# Designing a nanobody against a bacterial heme-binding protein

The target is a bacterial heme-binding protein: MKTKQVITLDDAKRVAAAARAEAAGNHWDVVIAIVDEGGHLKYFEREDAMIGSIEVAIAKAKSALLFRRPSKLWEDKVVAGNSGCLSMPGVLATEGGLPLIIGDDVVGAIGVSGVKSSEDGQVAAAGAKAL

The starting nanobody, numbered sequentially along its chain: QVQLVESGGGLVQTGGSLRLSCAASGRTFRRYAYGWFRQAPGKEREFVSSINGLFDIIFYANSVKGRFTISRDNAKNTVYLQMNSLKAEDTAVYYCAAADAYNGDYREPSGMDYWGQGTQVTVSS

Predicted starting complex, target first:
């Protein structure tokens, strides 16, 4: 059997606080979602972001966890004309999802939605750096 | 707070090979994505290749695909660019650059936070 680190609620709160601070500093209304190592929702916040961003943020986090890669990778492939990745279950091909990594372990993922995909990614990166 | 030192540049004939090295100082080597950029006289600095080892993502500029290979050695905190089948148009100063691996775009000079001083590669016909 293997031992692995898991994200705690306090870890998720720290990540979310950094992401929120970045969004607030830019006056962006976003959804911030954090999933655990199994892809289950660990933390969620939304103030005035549009309701369509709720499921998108969660899906961005799940996509990043599932494939251990930023959701931006899939967006870049689609933009380059390689849209075959859209057929893979669980892909969300829009920037804003990032794996949360400690050492060599993916301990969770963050997903952000509410503004332009690059701005969603900026908010997510600010959160991930605080892990 | 990463310092980057390039090496391995020099003069080589068309069709030849060179391996560039970028030694990164600091305990956070695995936290950064690394890129190679080049600048020919009178031209803008352009993307060559990047490696984000946190997520196992590699990009190449179209002009170097199939000829250049980027890699890294985590034990030596070093990023490599193996350049094969060199052409006159590959002549440039090659720069190593780094950005936090969580940042979004490693294919633009503006997306990089730290730069080395560059190493000259000259390909003679």
């Amino acid at each position: 059997m293997k031992t692995k680190q898991v994200i705690t609620l306090d870890d998720a709160k720290r990540v979310a606080a950094a992401a929120r601070a970045e969004a607030a500093g830019n006056h962006w209304d976003v959804v911030i979602a954090i999933v655990d190592e199994g892809g289950h929702l660990k933390y969620f916040e939304r103030e005035d972001a549009m309701i369509g961003s709720i499921e998108v943020a969660i899906a961005k986090a799940k996509s990043a966890l599932l494939f251990r890669r930023p959701s931006k990778l899939w967006e870049d492939k689609v933009v380059a004309g390689n849209s075959g990745c859209l057929s893979m279950p669980g892909v969300l091909a829009t920037e804003g999802g990032l794996p949360l990594i400690i050492g060599d372990d993916v301990v969770g993922a963050i997903g952000v939605s509410g503004v332009k995909s690059s701005e969603d990614g900026q908010v997510a990166a600010a959160g991930a750096k605080a892990l | 707070q990463v310092q980057l030192v390039e090496s391995g540049g020099g003069l080589v004939q068309t069709g030849g090979s060179l391996r560039l090295s970028c030694a990164a100082s600091g305990r956070t080597f695995r936290r950064y994505a690394y890129g190679w950029f080049r600048q020919a006289p009178g031209k803008e600095r352009e993307f060559v290749s990047s490696i984000n080892g946190l997520f196992d993502i590699i990009f190449y500029a179209n002009s170097v695909k199939g000829r250049f290979t980027i890699s890294r050695d985590n034990a030596k905190n070093t990023v490599y660019l193996q350049m094969n089948s060199l052409k006159a148009e590959d002549t440039a100063v090659y720069y190593c650059a780094a950005a936090d691996a969580y940042n979004g775009d490693y294919r633009e000079p503006s997306g990089m936070d730290y730069w080395g001083q560059g190493t000259q590669v000259t390909v003679s016909s």

Nothing here has been measured in the laboratory; all structures and all effects on binding are a model's predictions.

## Contacts along the target's strand and helix

The first variant, L54I+F55L+Y102R, comes out far behind the starting design in the prediction. In the starting nanobody, L54 and F55 of CDR2 cover target I101, and F55 also rests against target P70 and P99. Y102 of CDR3 lies against target L98, A125, A128 and K129 and hydrogen-bonds to the strand backbone at P99 and I101. The variant cannot be placed reliably on the target. A charged arginine probably suits this largely nonpolar surface poorly, but the CDR2 mutations may share the blame. The starting design remains the current lead.

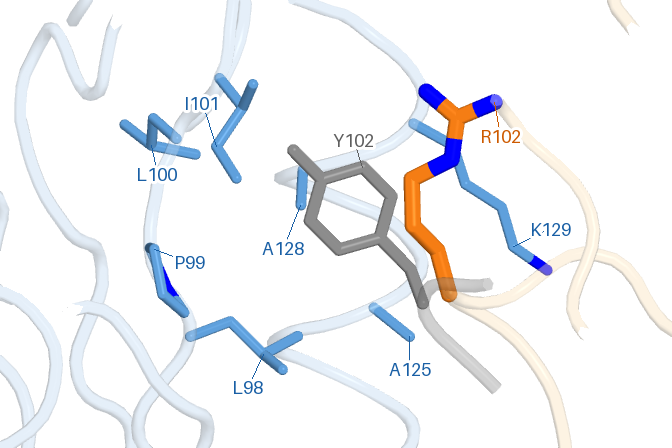
Y102R is laid onto the earlier design's pose, with the old side chain in gray, the new one in orange and target residues, including L98, P99, I101 and K129, in blue. Only one of the repeated predictions is pictured each time, with dashes for its possible hydrogen bonds; the discussion ignores those that don't recur across predictions.

R31Q+Y102R+N103I ranks far worse than the current lead. Binder R31, in CDR1, has no steady contact to lose, whereas N103 hydrogen-bonds to target K129, which an isoleucine side chain cannot do. Again no dependable binding mode emerges. Y102R is common to both variants so far, which casts suspicion on it without isolating it.

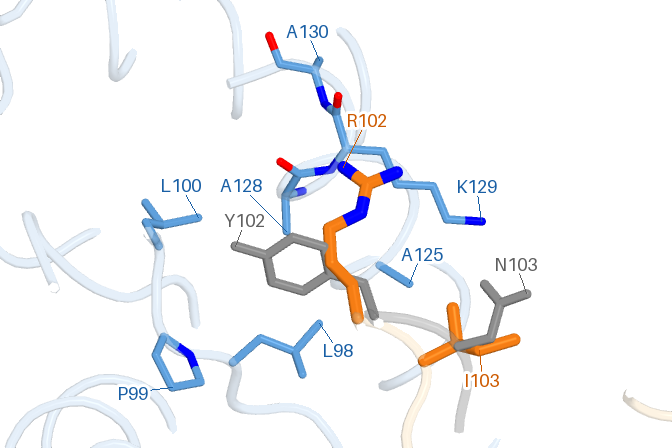
Y102R and N103I are laid onto the earlier design's pose near target L98, P99, A125, A128 and K129.

D100N, in CDR3, is a poorer predicted binder than the current lead. Both aspartate and asparagine sit against target K129, but the amide has no negative charge, so a weaker attraction to the lysine is a reasonable inference. Across the interface, binder I57 also loses its contact with target L73.

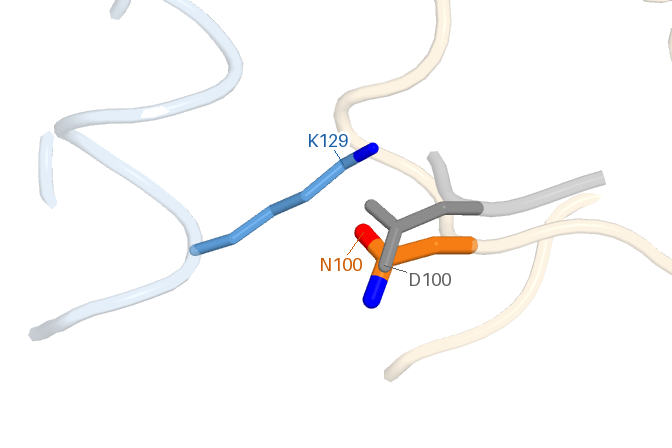
D100N is shown beside target K129.

## The CDR2 loop

With F55W, the design falls far behind in the prediction. The phenylalanine fits against target P70, P99 and I101, and a backbone hydrogen bond links it to target R69. With tryptophan, the model finds no convincing complex. Both side chains are aromatic and hydrophobic, so the likely difficulty is that the larger indole does not fit this patch.

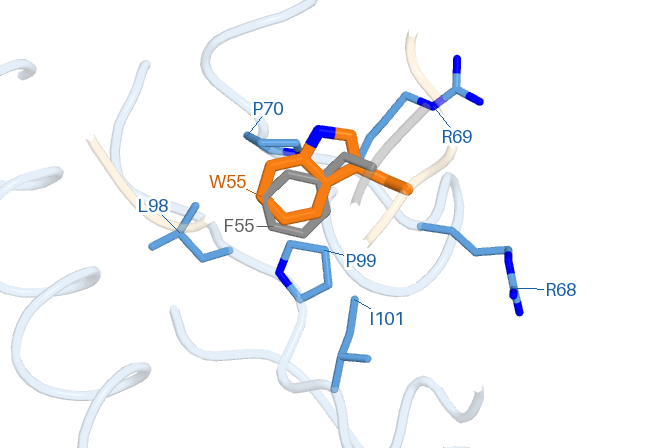
F55W is shown among target R69, P70, P99 and I101.

L54W+D56E+I57V is a much poorer predicted binder. In the current lead, L54 touches target I101, D56 only grazes target R69, and I57 lies against target R69 and L73. The variant has no reliable placement from which to read new contacts. Added bulk at 54 and a shorter side chain at 57 could each spoil the loop's fit, but the mutations cannot be judged separately.

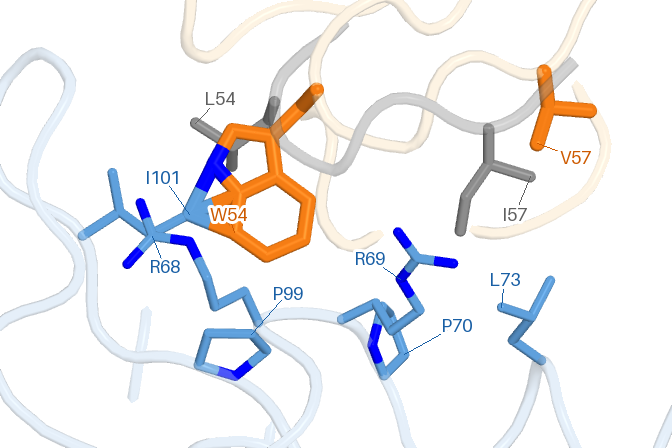
L54W and I57V are shown with target R69, P70, L73 and I101.

G53L ranks better and becomes the current lead. Neither glycine nor leucine makes steady contact with the target, so the contacts do not explain the gain. One possibility is that replacing a flexible glycine steadies the loop that presents L54 and F55.

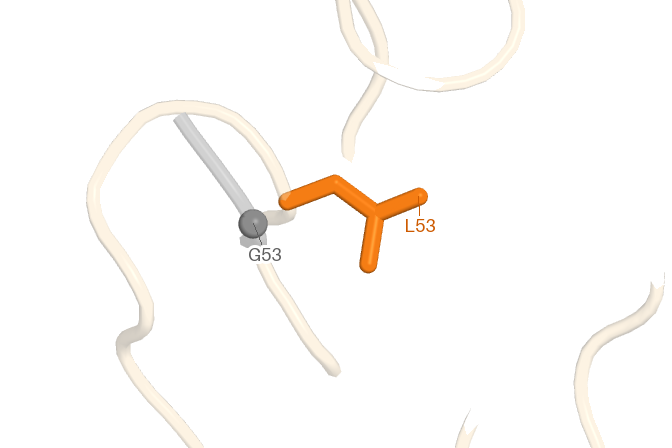
G53L is shown with no target residue close enough to be drawn.

## The middle of CDR3

Y102W+G104Y+R107H comes out far behind the current lead in the prediction. The mutations replace the tyrosine that bonds to the target strand, put a large ring where binder G104 just brushes target K72 and E95, and remove the arginine that forms a salt bridge with target D76. No trustworthy complex results. Crowding and the loss of polar contacts are both plausible causes.

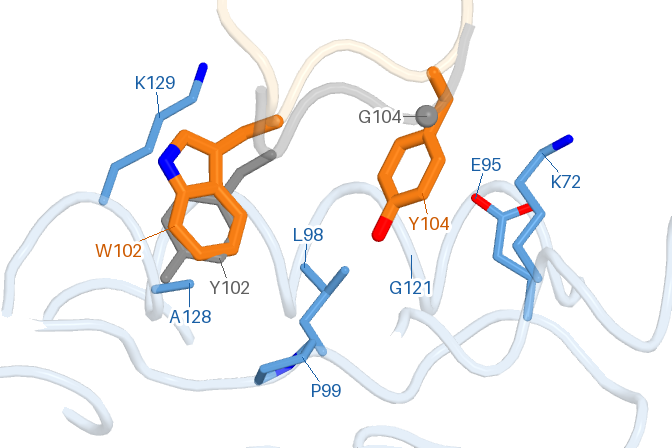
Y102W and G104Y are shown near target K72, E95, L98, P99 and K129.

The variant I57V+N103Q+G104N ranks worse. Binder Q103 keeps the hydrogen bond to target K129, and N104 gains packing against target K72 and a hydrogen bond to target E95. In CDR2, however, the shorter V57 scarcely reaches target R69 and L73. That loss may outweigh the new contacts, although the longer side chains in CDR3 could have costs of their own.

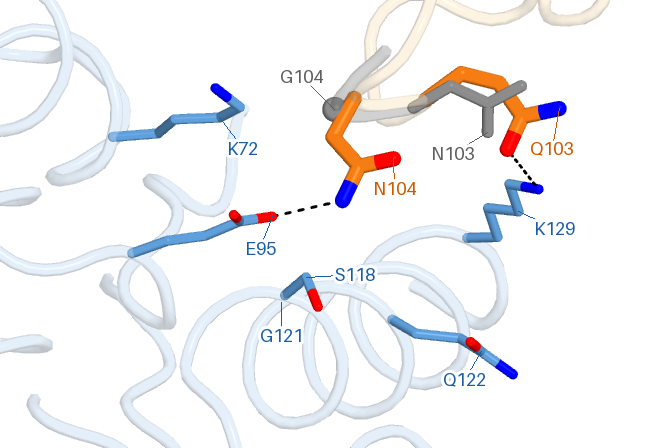
G104N and N103Q are shown with target K72, E95 and K129 among their neighbors.

Y102E makes a far poorer predicted binder. The tyrosine's ring lies between the target's strand and helix, against L98, A125, A128 and K129, while the residue also hydrogen-bonds to the strand backbone. With glutamate, the nanobody has no well-defined position on the target. This single mutation isolates position 102, and suggests that a shorter, charged side chain cannot replace that combination of nonpolar packing and hydrogen bonding.

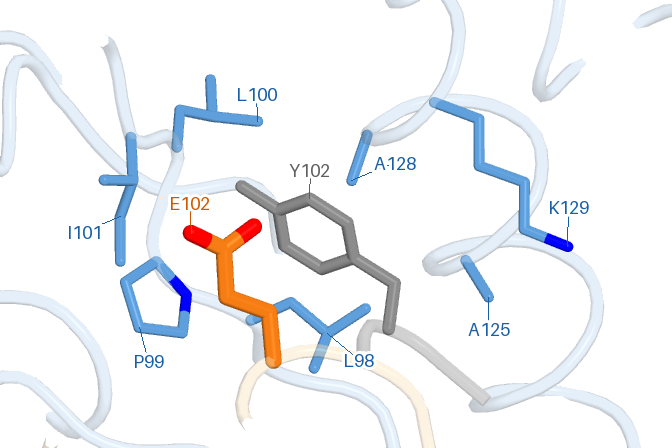
Y102E is shown against target L98, P99, I101, A125, A128 and K129.

G104S comes out ahead in the prediction and joins G53L in the current lead. Where glycine hardly reaches the target, serine rests against K72 and hydrogen-bonds to E95. A small hydroxyl side chain appears well matched to this charged spot. Asparagine makes the same kinds of contact in I57V+N103Q+G104N, so a variant that ranks worse overall can still point to a useful position.

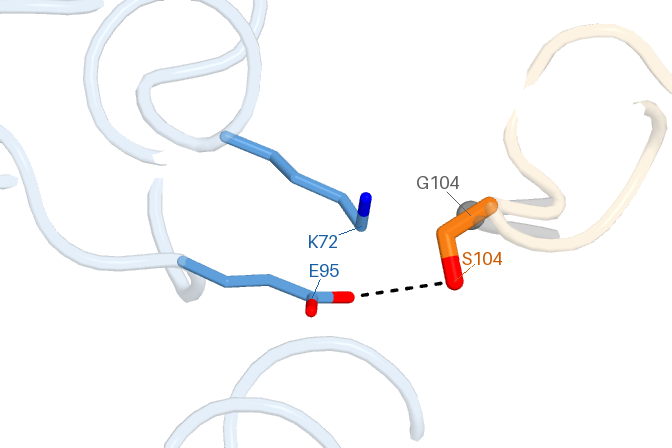
G104S is shown beside target K72 and E95.

## The rim of the interface

S110E ranks about level with the current lead and is not carried forward. Neither residue at this CDR3 position has a steady contact with the target, which probably explains why the added charge matters so little.

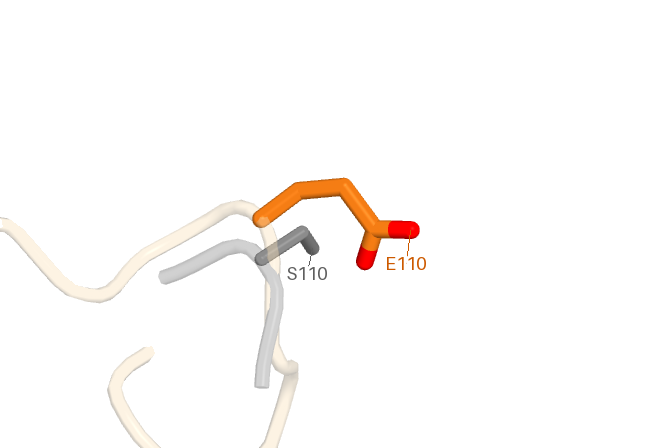
S110E is shown with no target residue near enough to appear.

With R31D, the nanobody comes out behind in the prediction. In the current lead, R31 of CDR1 lightly touches target I101. Aspartate loses that contact, and binder Y102 loses its hydrogen bond to the backbone of the same I101. The charge reversal may therefore act indirectly, by disturbing a more central contact nearby.

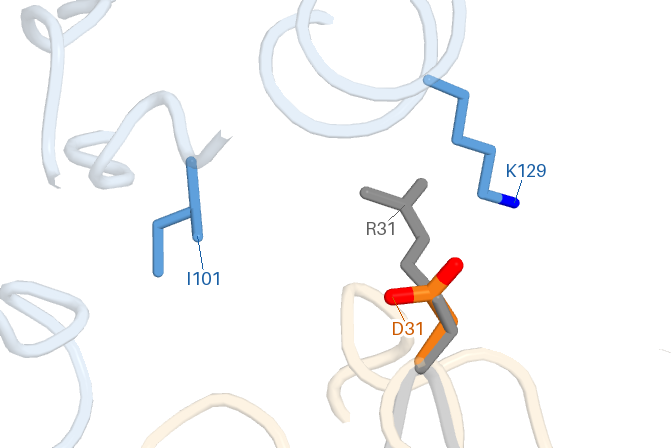
R31D is shown with target I101 and K129.

## Contacts across CDR2 and CDR3

L54Q+F55V+S104I ranks far worse than the current lead. Polar glutamine replaces the leucine on target I101, a small valine replaces the ring on target P70, P99 and I101, and isoleucine removes the hydroxyl next to target E95. The model cannot place the variant with confidence. Each mutation plausibly weakens an existing contact, and none can be singled out.

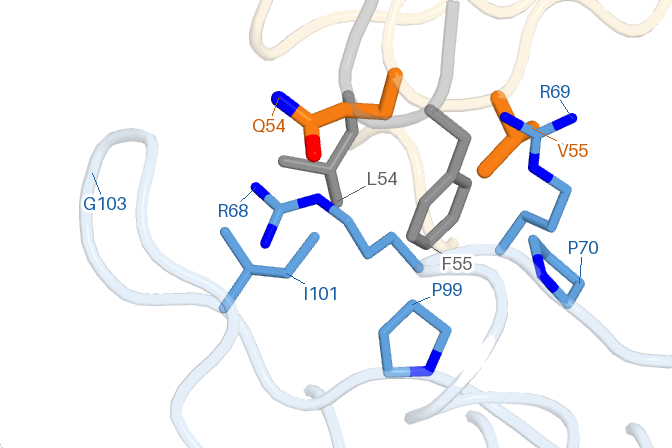
F55V and L54Q are shown near target R69, P70, P99 and I101.

The prediction puts I57Y+D100E+R107K far behind. Binder Y57 keeps contact with target L73 but exchanges R69 for P70. E100 only skims target K129, and K107 has no steady contact, so the salt bridge to target D76 is gone. Both CDR3 mutations preserve charge yet lose contact, which suggests that reach and shape matter too, although the tyrosine may also contribute to the decline.

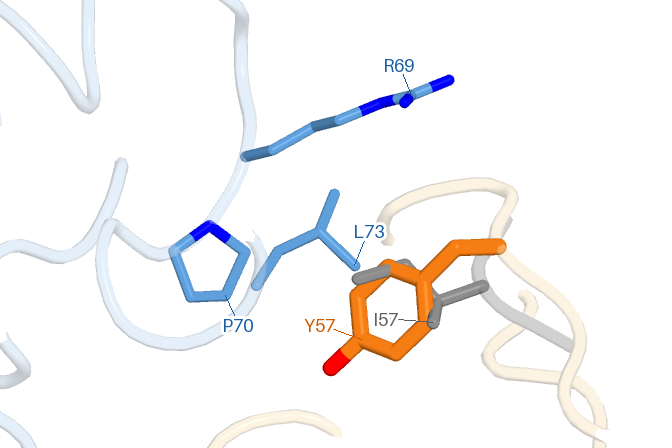
I57Y is shown with target R69, P70 and L73.

L54M+F59Y+Y106F is a better predicted binder and becomes the current lead. Binder F59 only grazes target D76, whereas Y59 lies against it and forms a hydrogen bond, as the added hydroxyl allows. M54 maintains the contact with target I101, and F55 gains packing against target R69. Binder position 106 has no steady contact before or after. The new bond to D76 is an attractive explanation, but no variant tests it alone.

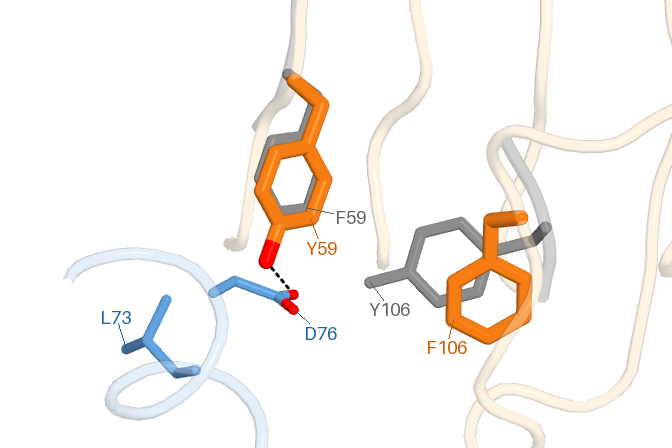
F59Y and Y106F are shown with target L73 and D76.

## The interface as a whole

The best design carries G53L+L54M+F59Y+G104S+Y106F. It ranks far better than the starting nanobody, and its interface is predicted with confidence.

Its sequence is: QVQLVESGGGLVQTGGSLRLSCAASGRTFRRYAYGWFRQAPGKEREFVSSINLMFDIIYYANSVKGRFTISRDNAKNTVYLQMNSLKAEDTAVYYCAAADAYNSDFREPSGMDYWGQGTQVTVSS

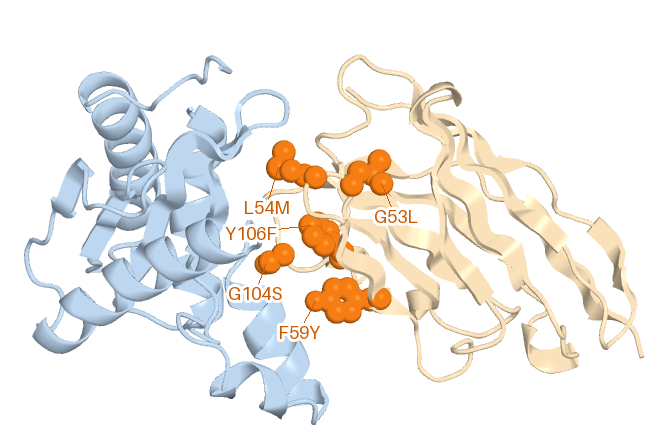
The whole complex is shown with the target in pale blue, the binder in pale orange and the side chains that differ from the start as orange spheres.

The predictions favor a binder that covers the target's L98 to I101 strand with aromatic side chains of the proper size. Tyrosine at binder position 102 packs between strand and helix and bonds to the strand backbone, while phenylalanine at 55 covers target P70, P99 and I101. Medium-sized hydrophobic residues support them: methionine or leucine at 54 and isoleucine at 57. Leucine is preferred to glycine at 53, despite making no steady contact.

Around this center, the favored designs match the target's charged residues with polar partners. Binder D100 and N103 meet target K129, S104 meets target K72 and E95, Y59 and R107 meet target D76, and R30 forms a salt bridge with target D104.

Single mutations argue against tryptophan at 55, glutamate at 102, neutralizing D100 and reversing the charge of R31. Combined mutations also warn, less conclusively, against arginine or tryptophan at 102, aliphatic residues at 55, valine at 57, bulky residues at 104 and replacing R107. The predictions reward keeping the aromatic center intact and adding small hydrogen-bonding groups where the binder already comes close to a charged side chain on the target.